Designing a minibinder against a lipocalin-like protein

Our target is a lipocalin-like domain-containing protein from Flavobacteriaceae.

Target sequence: MKNFLCFLGLLIGVNVSLFAQNVKLTESEVATVLSKQWEIEFGMMGSEKIVQMPGAKDFDLLFKENGSLAIIEDDGTVRTGFWKYQPEDKYIELSVDGKITSRITSLNNSKLLLILVSGKSESTRLPNVEIHFKPL

Starting binder: QEEFAKVIDALIRLFQVFAEDAGIDKEQFRRQKDRLIRVLARLPRRGNPISIFKVIFEYFLHRNEGGDDPDPIEAFVSAFEEKEEQ

Co-folded model of the target and the binder:
């Protein structure tokens, strides 16, 4: 009886860790979770946190299930782009004007982590830039 | 006041990172920094604060186009001055 209960506790703990949705979402699940409007919460540039200026408005991202992306700027101007889930690589690629601009590397119902892509430099001088979004 | 000064300091650090990535030398950055500070000192009069993440996003977008990158300070100052005239 005691050994059986220890076994069950260990098994339950392993199963919980295997259900991390951000790394195992199907394409339809990604489309469902992603398809809403997201506002910027904060950014990271290397180890430095970047926050909004007081009173500033930044851009929002609006995703549609059909693979379209709207970048809604502070003045209401809309720039269009596209998103595509790469399930083998476990990220979502975003593109604007036919060029890949960023990747979403973490996604759930309440959080979206976007990493800006630098396609030109292998230099260590430009830090990694993260933008953290929350749903509107 | 002090919150505004912190924002200006953060923007200057951001533009310094971009200038180093773009290969702009320290003397050229110093000249452009003076322009940038004068533009930023006018922010409280406008009531339309600058979008820091838009600045970051636009720099990365242009950097990925495969051509010569514009001076990031020149690009920002020009866009700011254009909005001011409107």

Every structure and every effect on binding here comes from prediction, with no laboratory measurement behind it.

We begin with Asp69Pro, in a binder loop where the aspartate makes no lasting contact with the target. Asp69Pro is predicted to be binding-neutral, so we keep the starting design. The proline finds no partner either, and although binder Phe53 and Lys54 lose backbone hydrogen bonds to target Asp58, the change seems tolerated.

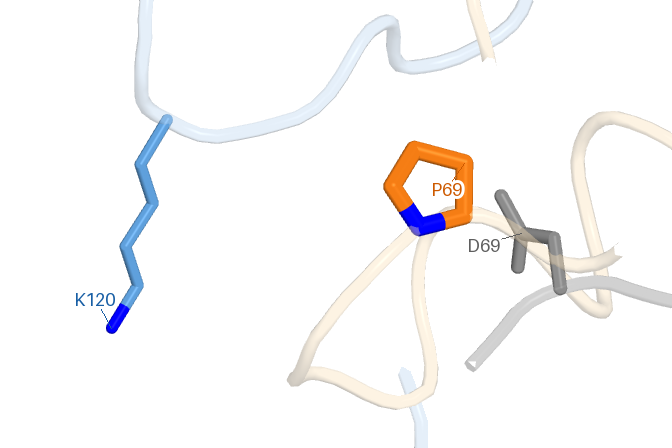
Asp69Pro near target Lys120, with the old side chain gray, the new one orange and the target's residues blue. The close-ups each come from a single predicted structure, whose polar contacts are dashed; the text follows the consensus of the predictions, so the two can differ.

Leu61Glu replaces a leucine in the binder's third helix that only grazes target Arg79 and Thr101. If it is made, binding is likely to be comparable, and we leave it behind. The glutamate forms a salt bridge with target Arg79 but also sits near target Asp97, so attraction and repulsion may cancel.

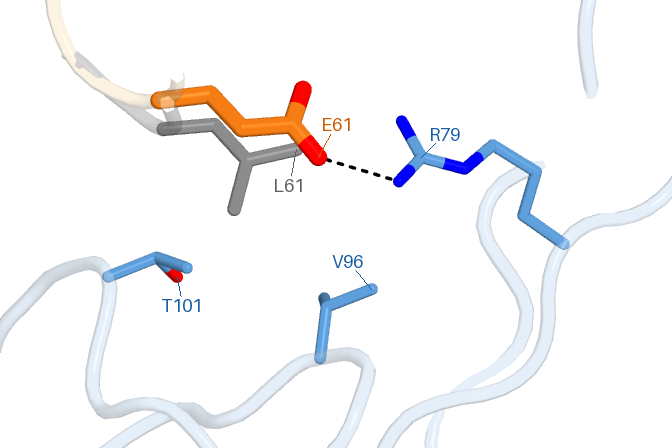
Leu61Glu with target Arg79, Val96 and Thr101.

Now take Arg13Lys + Ile50Tyr. Arg13, in the first helix, brushes target Glu48, and Ile50, in a loop, brushes target Met53 and Ala56. In this mutant, predicted recognition of the target is intact but no better, and the starting design stays. The lysine pairs with target Glu48, while the tyrosine remains at the fringe of the interface.

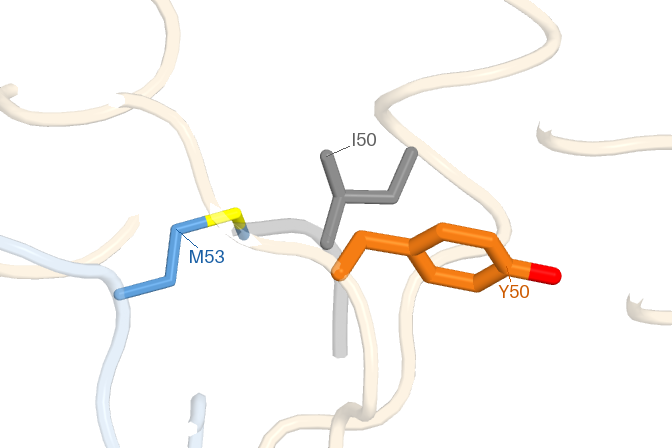
Ile50Tyr with target Met53.

Next comes Lys54Arg + Phe60Val + Lys83Gln. In the third helix, Lys54 has a salt bridge to target Glu73 and a backbone hydrogen bond to target Asp58, and Phe60 rests on target Leu116, Leu126 and Val129. Lys83, in the fourth helix, skims target Asp74. Predicted binding improves, and this becomes the best design so far. Arg54 keeps the salt bridge, Val60 lies against target Thr101 and Leu116, and Gln83 has no steady partner. Binder Ile56 now reaches target Leu116 too. The smaller valine may let the helix settle differently, but we cannot credit any one substitution.

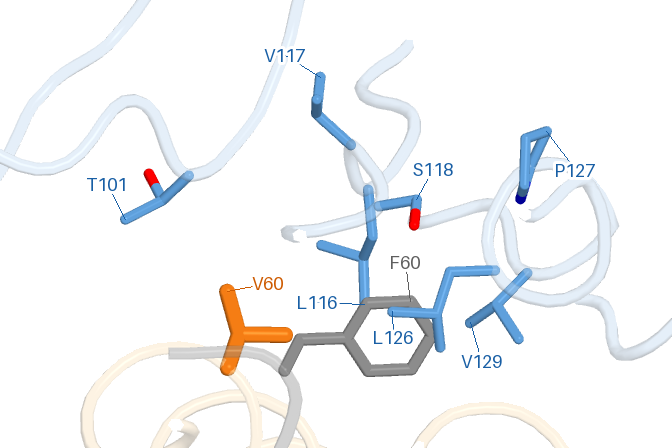
Phe60Val with target residues including Thr101, Leu116, Leu126 and Val129.

Phe53His + Glu58Pro alters the third helix again. Phe53 nestles among target Ile40, Phe42, Gly43, Ile50, Gln52 and Ile131, and Glu58 pairs with target Arg79. With this pair in place, the binder is expected to bind far more loosely, and we drop it. No reliable bound arrangement emerges. Histidine is polar for such a greasy site, and proline lacks the backbone hydrogen a helix needs, so either could be responsible.

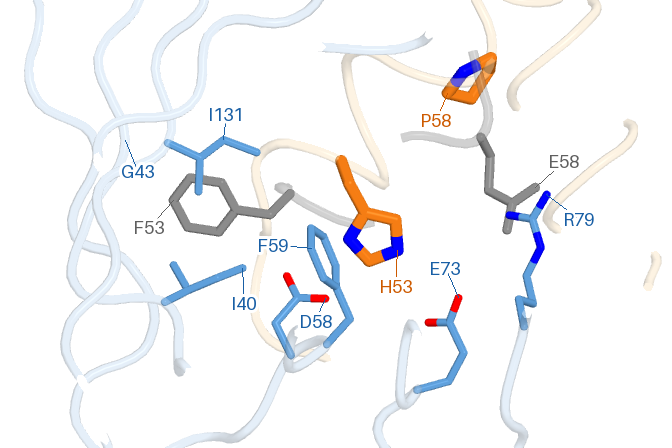
Phe53His + Glu58Pro with target residues including Ile40, Glu73, Arg79 and Ile131.

Consider Leu14Ala + Ser51Pro + Glu65Pro. Leu14, in the first helix, leans on target Met45. Ser51, just before the third helix, hydrogen-bonds to target Gln52 and Asp58, and Glu65, at that helix's far end, touches target Lys99. The combination is a large predicted loss for binding and is set aside. The complex cannot be placed with confidence. Losing the serine's hydroxyl or constraining the backbone with prolines could each explain this.

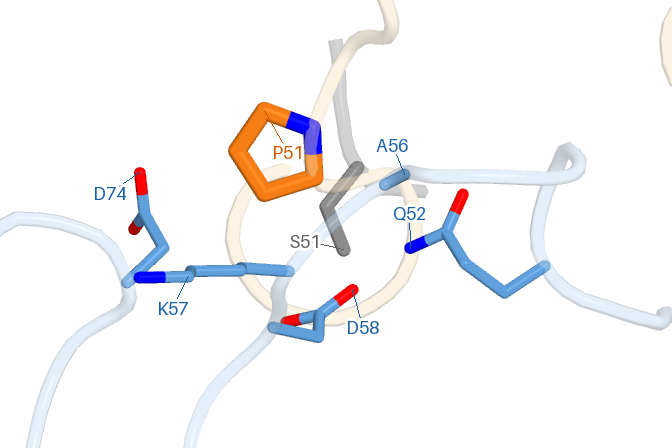
Ser51Pro with target residues including Gln52, Asp58 and Asp74.

In Phe4Met + Arg63Ile, the first-helix phenylalanine starts out against target Met53. The third-helix arginine hydrogen-bonds to the backbone of target Val117 and lies along Ser118 and Gly119. If both substitutions are made, binding is likely to be poorer, so neither is kept. The binder shifts, Met4 has no steady contact, and Ile63 rests on target Leu126. Both positions give up their original partners, so the cause is unclear.

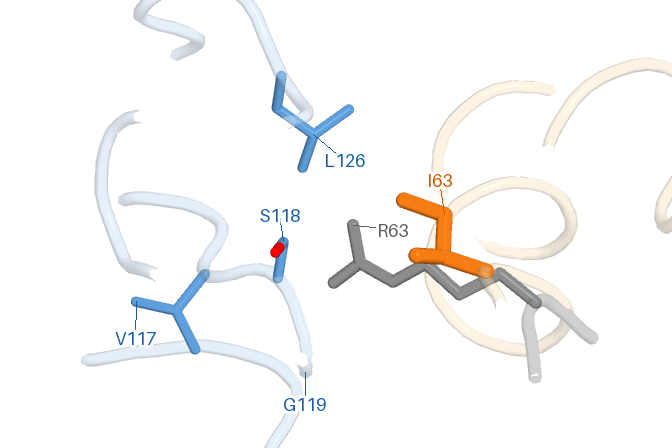
Arg63Ile with target Val117, Ser118, Gly119 and Leu126.

Arg63Ala changes that same arginine alone, the one bonded to target Val117. In this mutant, predicted recognition is poorer, and the arginine stays. Alanine hardly reaches target Leu126, the binder moves, and its first helix loses contacts with target Glu48, Val51 and Met53. The arginine may help hold the whole binder in position.

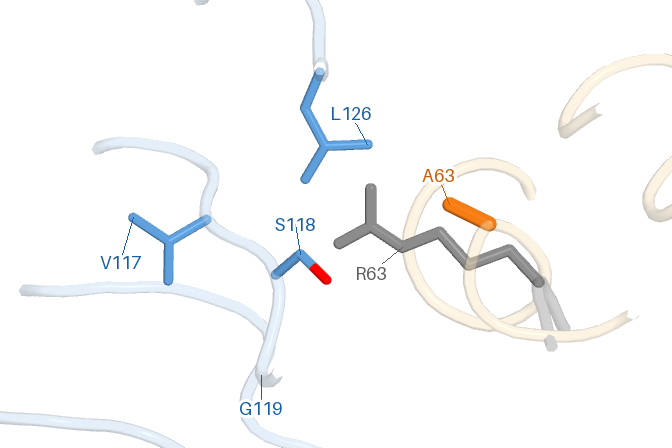
Arg63Ala with target Val117, Ser118, Gly119 and Leu126.

Arg63Leu puts a larger hydrophobic group in place of the arginine beside target Val117 to Gly119. Relative to the best design so far, predicted binding deteriorates, and we discard it. Leucine only skims target Ser118 and Lys120. Neither a small nor a bulky nonpolar group stands in for arginine, which suggests that its reach and hydrogen bonding matter.

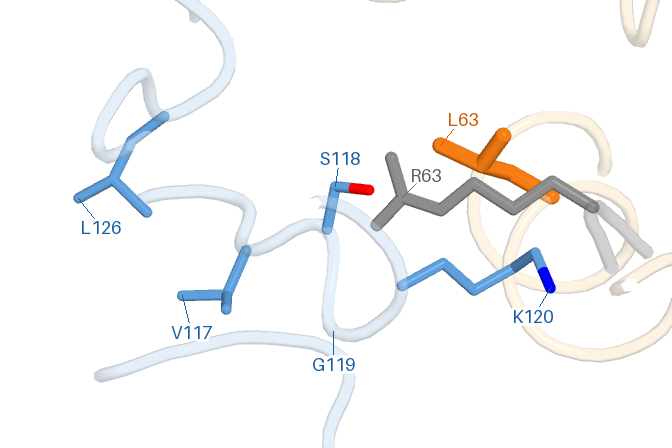
Arg63Leu with target residues including Val117, Ser118 and Lys120.

We move to Glu20Trp + Arg54His + Arg63Gln. Glu20, in the first helix, has no steady partner, while Arg54 pairs with target Glu73 and Arg63 bonds to target Val117. Once these substitutions are made, the binder is modelled as binding much more loosely, and they go no further. Trp20 grazes target Leu126, His54 lies against target Asp58 and Phe59 without the salt bridge, and Gln63 misses the hydrogen bond. Losing both polar anchors together is a plausible cause.

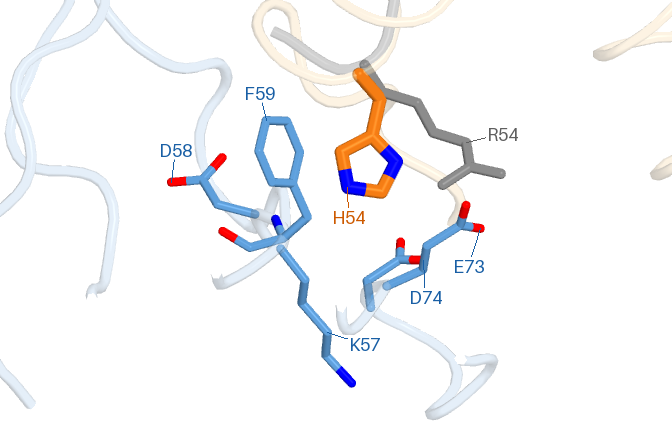
Arg54His with target residues including Asp58, Phe59 and Glu73.

Arg13Ser + Glu58Leu replaces two charged residues. Arg13 by now lies on target Met45 and pairs with target Glu48, and Glu58 pairs with target Arg79. The pair is predicted to be a severe loss for binding and is not retained. No dependable complex is obtained. Neither new side chain can form a salt bridge, but we cannot tell which substitution matters more.

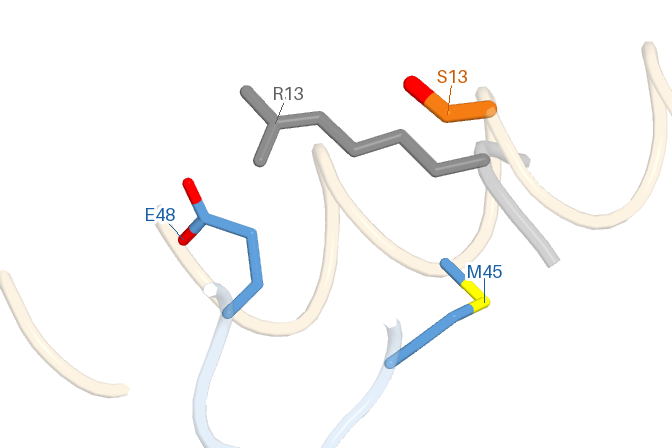
Arg13Ser with target Met45 and Glu48.

Phe53Leu + Phe57Met exchanges two rings on the third helix. Phe53 occupies the patch around target Ile40, Phe42 and Ile131, and Phe57 contacts target Phe59, Ile71 and Arg79. If these are made, binding is likely to be far poorer, so both rings stay. The binder finds no convincing placement. Both replacements are hydrophobic, so shape or size probably matters at one or both sites.

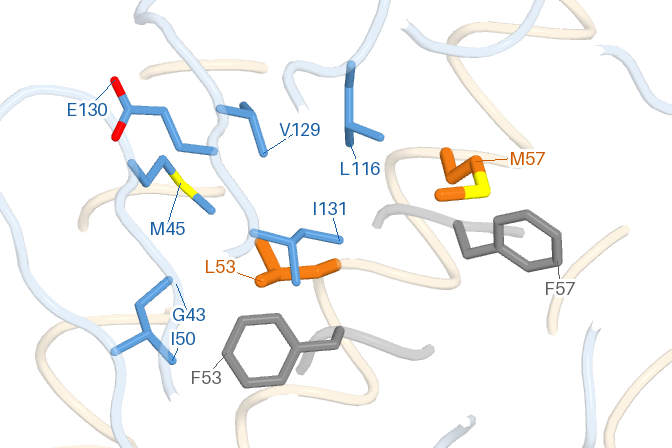
Phe53Leu + Phe57Met with target residues including Gly43, Ile50, Val129 and Ile131.

Glu58Arg reverses the charge of the binder residue paired with target Arg79. In this mutant, predicted recognition is better, and it becomes the best design so far. Arg58 has no steady contact, while binder Val17 and Asp21 gain contacts with target Leu126 and Ser118, respectively. These contacts do not readily explain the gain, though positive charge may suit the acidic surface around target Glu73. The salt bridge appears dispensable, so its loss alone is unlikely to explain the proline and leucine mutants at this position.

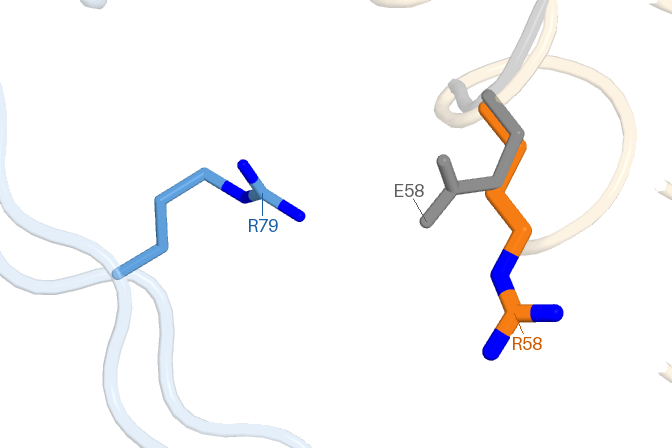
Glu58Arg with target Arg79.

Glu3Gly lies at the start of the first helix, where the glutamate has no lasting target contact. Predicted binding deteriorates sharply, and we keep the glutamate. Glycine makes no contact either. Binder Lys6 leaves target Val51, and binder Asn64 gains a hydrogen bond to target Gly119. That hardly accounts for so large an effect, although glycine's flexibility may loosen the helix.

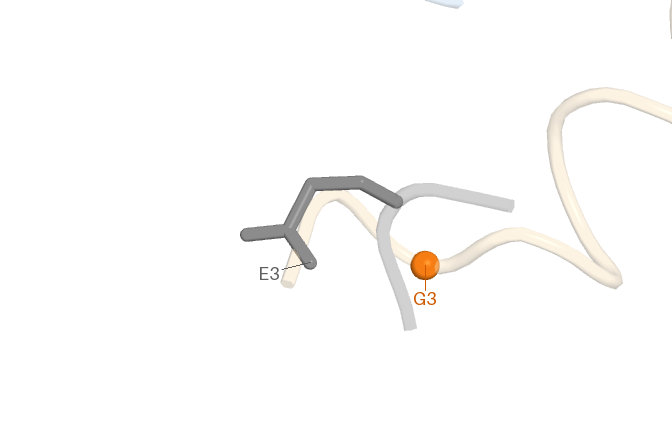
Glu3Gly, with the old binder laid onto the new pose and no target residue close enough to draw.

Now take Leu14Ala + Phe57Arg, where the leucine rests on target Met45 and the phenylalanine on target Phe59 and Ile71. Once this pair is adopted, the binder is predicted to bind more tightly, giving a new best design so far. Arg57 still lies against target Phe59 and adds a salt bridge to Glu73, despite the nearby positive Arg79. Ala14 touches target Glu48. The binder shifts, bringing its Glu3 and Phe4 onto target Pro54 and its Leu11 onto target Ile50. The new salt bridge and the reseated first helix may both contribute. Leu14Ala also appeared alongside the two prolines, which now look the likelier cause of that loss.

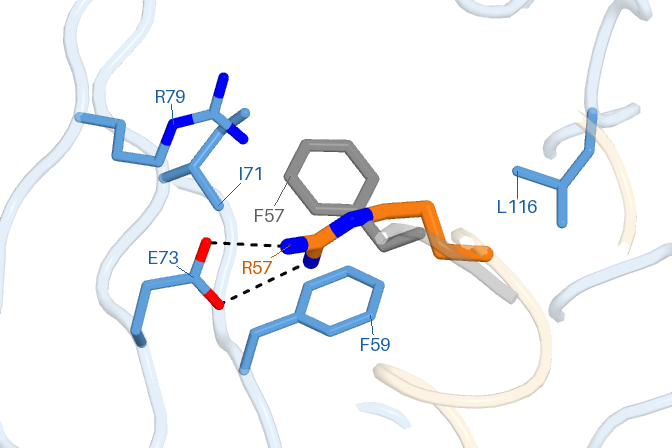
Phe57Arg with target residues including Phe59, Ile71, Glu73 and Arg79.

Next is Phe18Ile + Ser51Leu + Ile56Met. Phe18, in the first helix, contacts target Met45 and Pro127. Ser51 now hydrogen-bonds to target Asp74 and the backbone of target Lys57, and Ile56, in the third helix, rests on target Met45. This set is a large predicted loss for binding, and we leave it out. The binder shifts, and neither Ile18 nor Leu51 holds a contact, while Met56 touches target Met45 and Val129. The missing ring and hydroxyl probably cost more than the methionine can supply.

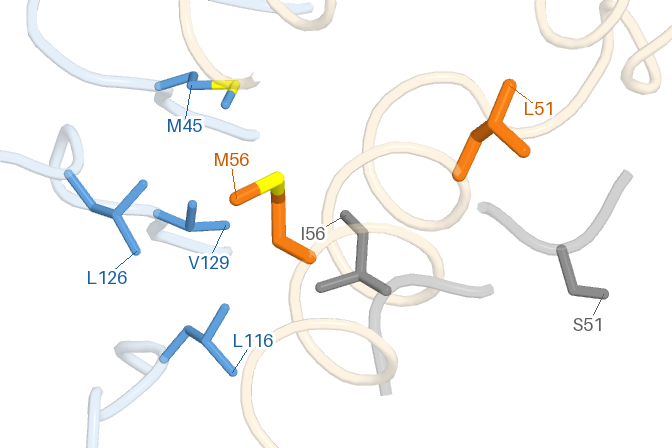
Ile56Met + Ser51Leu, with the old binder laid onto the new pose, beside target Met45, Leu116, Leu126 and Val129.

In Val17His + Ile56Met + Leu61Glu, only Ile56 starts with a steady partner, target Met45. If these are made, binding is likely to be poorer, so the best design so far stands. His17 grazes target Ser47 and Glu48, Met56 spreads over target Met45, Ile50 and Val129, and Glu61 pairs with target Arg79. Meanwhile, binder Phe18 loses target Met45 and binder Ser51 loses its bond to target Lys57. The new contacts may come at the expense of better ones, though no single substitution can be blamed.

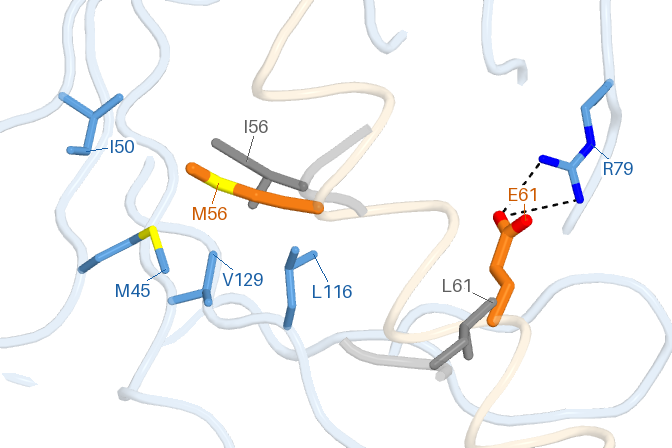
Ile56Met + Leu61Glu with target Met45, Ile50, Arg79, Leu116 and Val129.

The best design overall carries Leu14Ala + Lys54Arg + Phe57Arg + Glu58Arg + Phe60Val + Lys83Gln. It is predicted to bind far better than the starting design, with a confidently modelled interface.

Final binder: QEEFAKVIDALIRAFQVFAEDAGIDKEQFRRQKDRLIRVLARLPRRGNPISIFRVIRRYVLHRNEGGDDPDPIEAFVSAFEEQEEQ

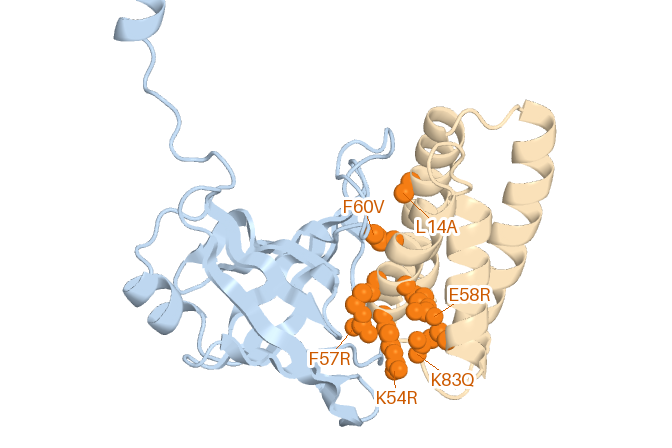
The whole final complex, with the target pale blue, the binder pale orange and the side chains that differ from the start as orange spheres.

So what does this target want? The predictions favor a hydrophobic center, with binder Phe53 against target Ile40, Phe42, Ile50 and Ile131, although position 53 was never changed alone. Around it, binder Phe15, Phe18, Ile56 and Tyr59 cover target Met45, binder Phe4, Val7 and Leu43 meet target Met53, and a compact Val60 suffices against target Leu116 and Val129.

Beside that center, the predictions favor positive charge. Binder Arg54 and Arg57 pair with target Glu73, Arg54 also reaches target Asp74, and arginine does better than glutamate at binder position 58. They also favor keeping binder Arg13 opposite target Glu48, a small hydrogen-bonding serine at 51, and a long hydrogen-bond donor at 63, where the arginine finally bonds to the backbone of target Pro127.

They argue against nonpolar side chains at binder position 63 and glycine at 3 and, less directly, against replacing Phe53 or putting proline in or just before the third helix. Adding a salt bridge to target Arg79 brings no predicted benefit in these mutants, so an extra contact is worth judging by what happens to the rest of the interface.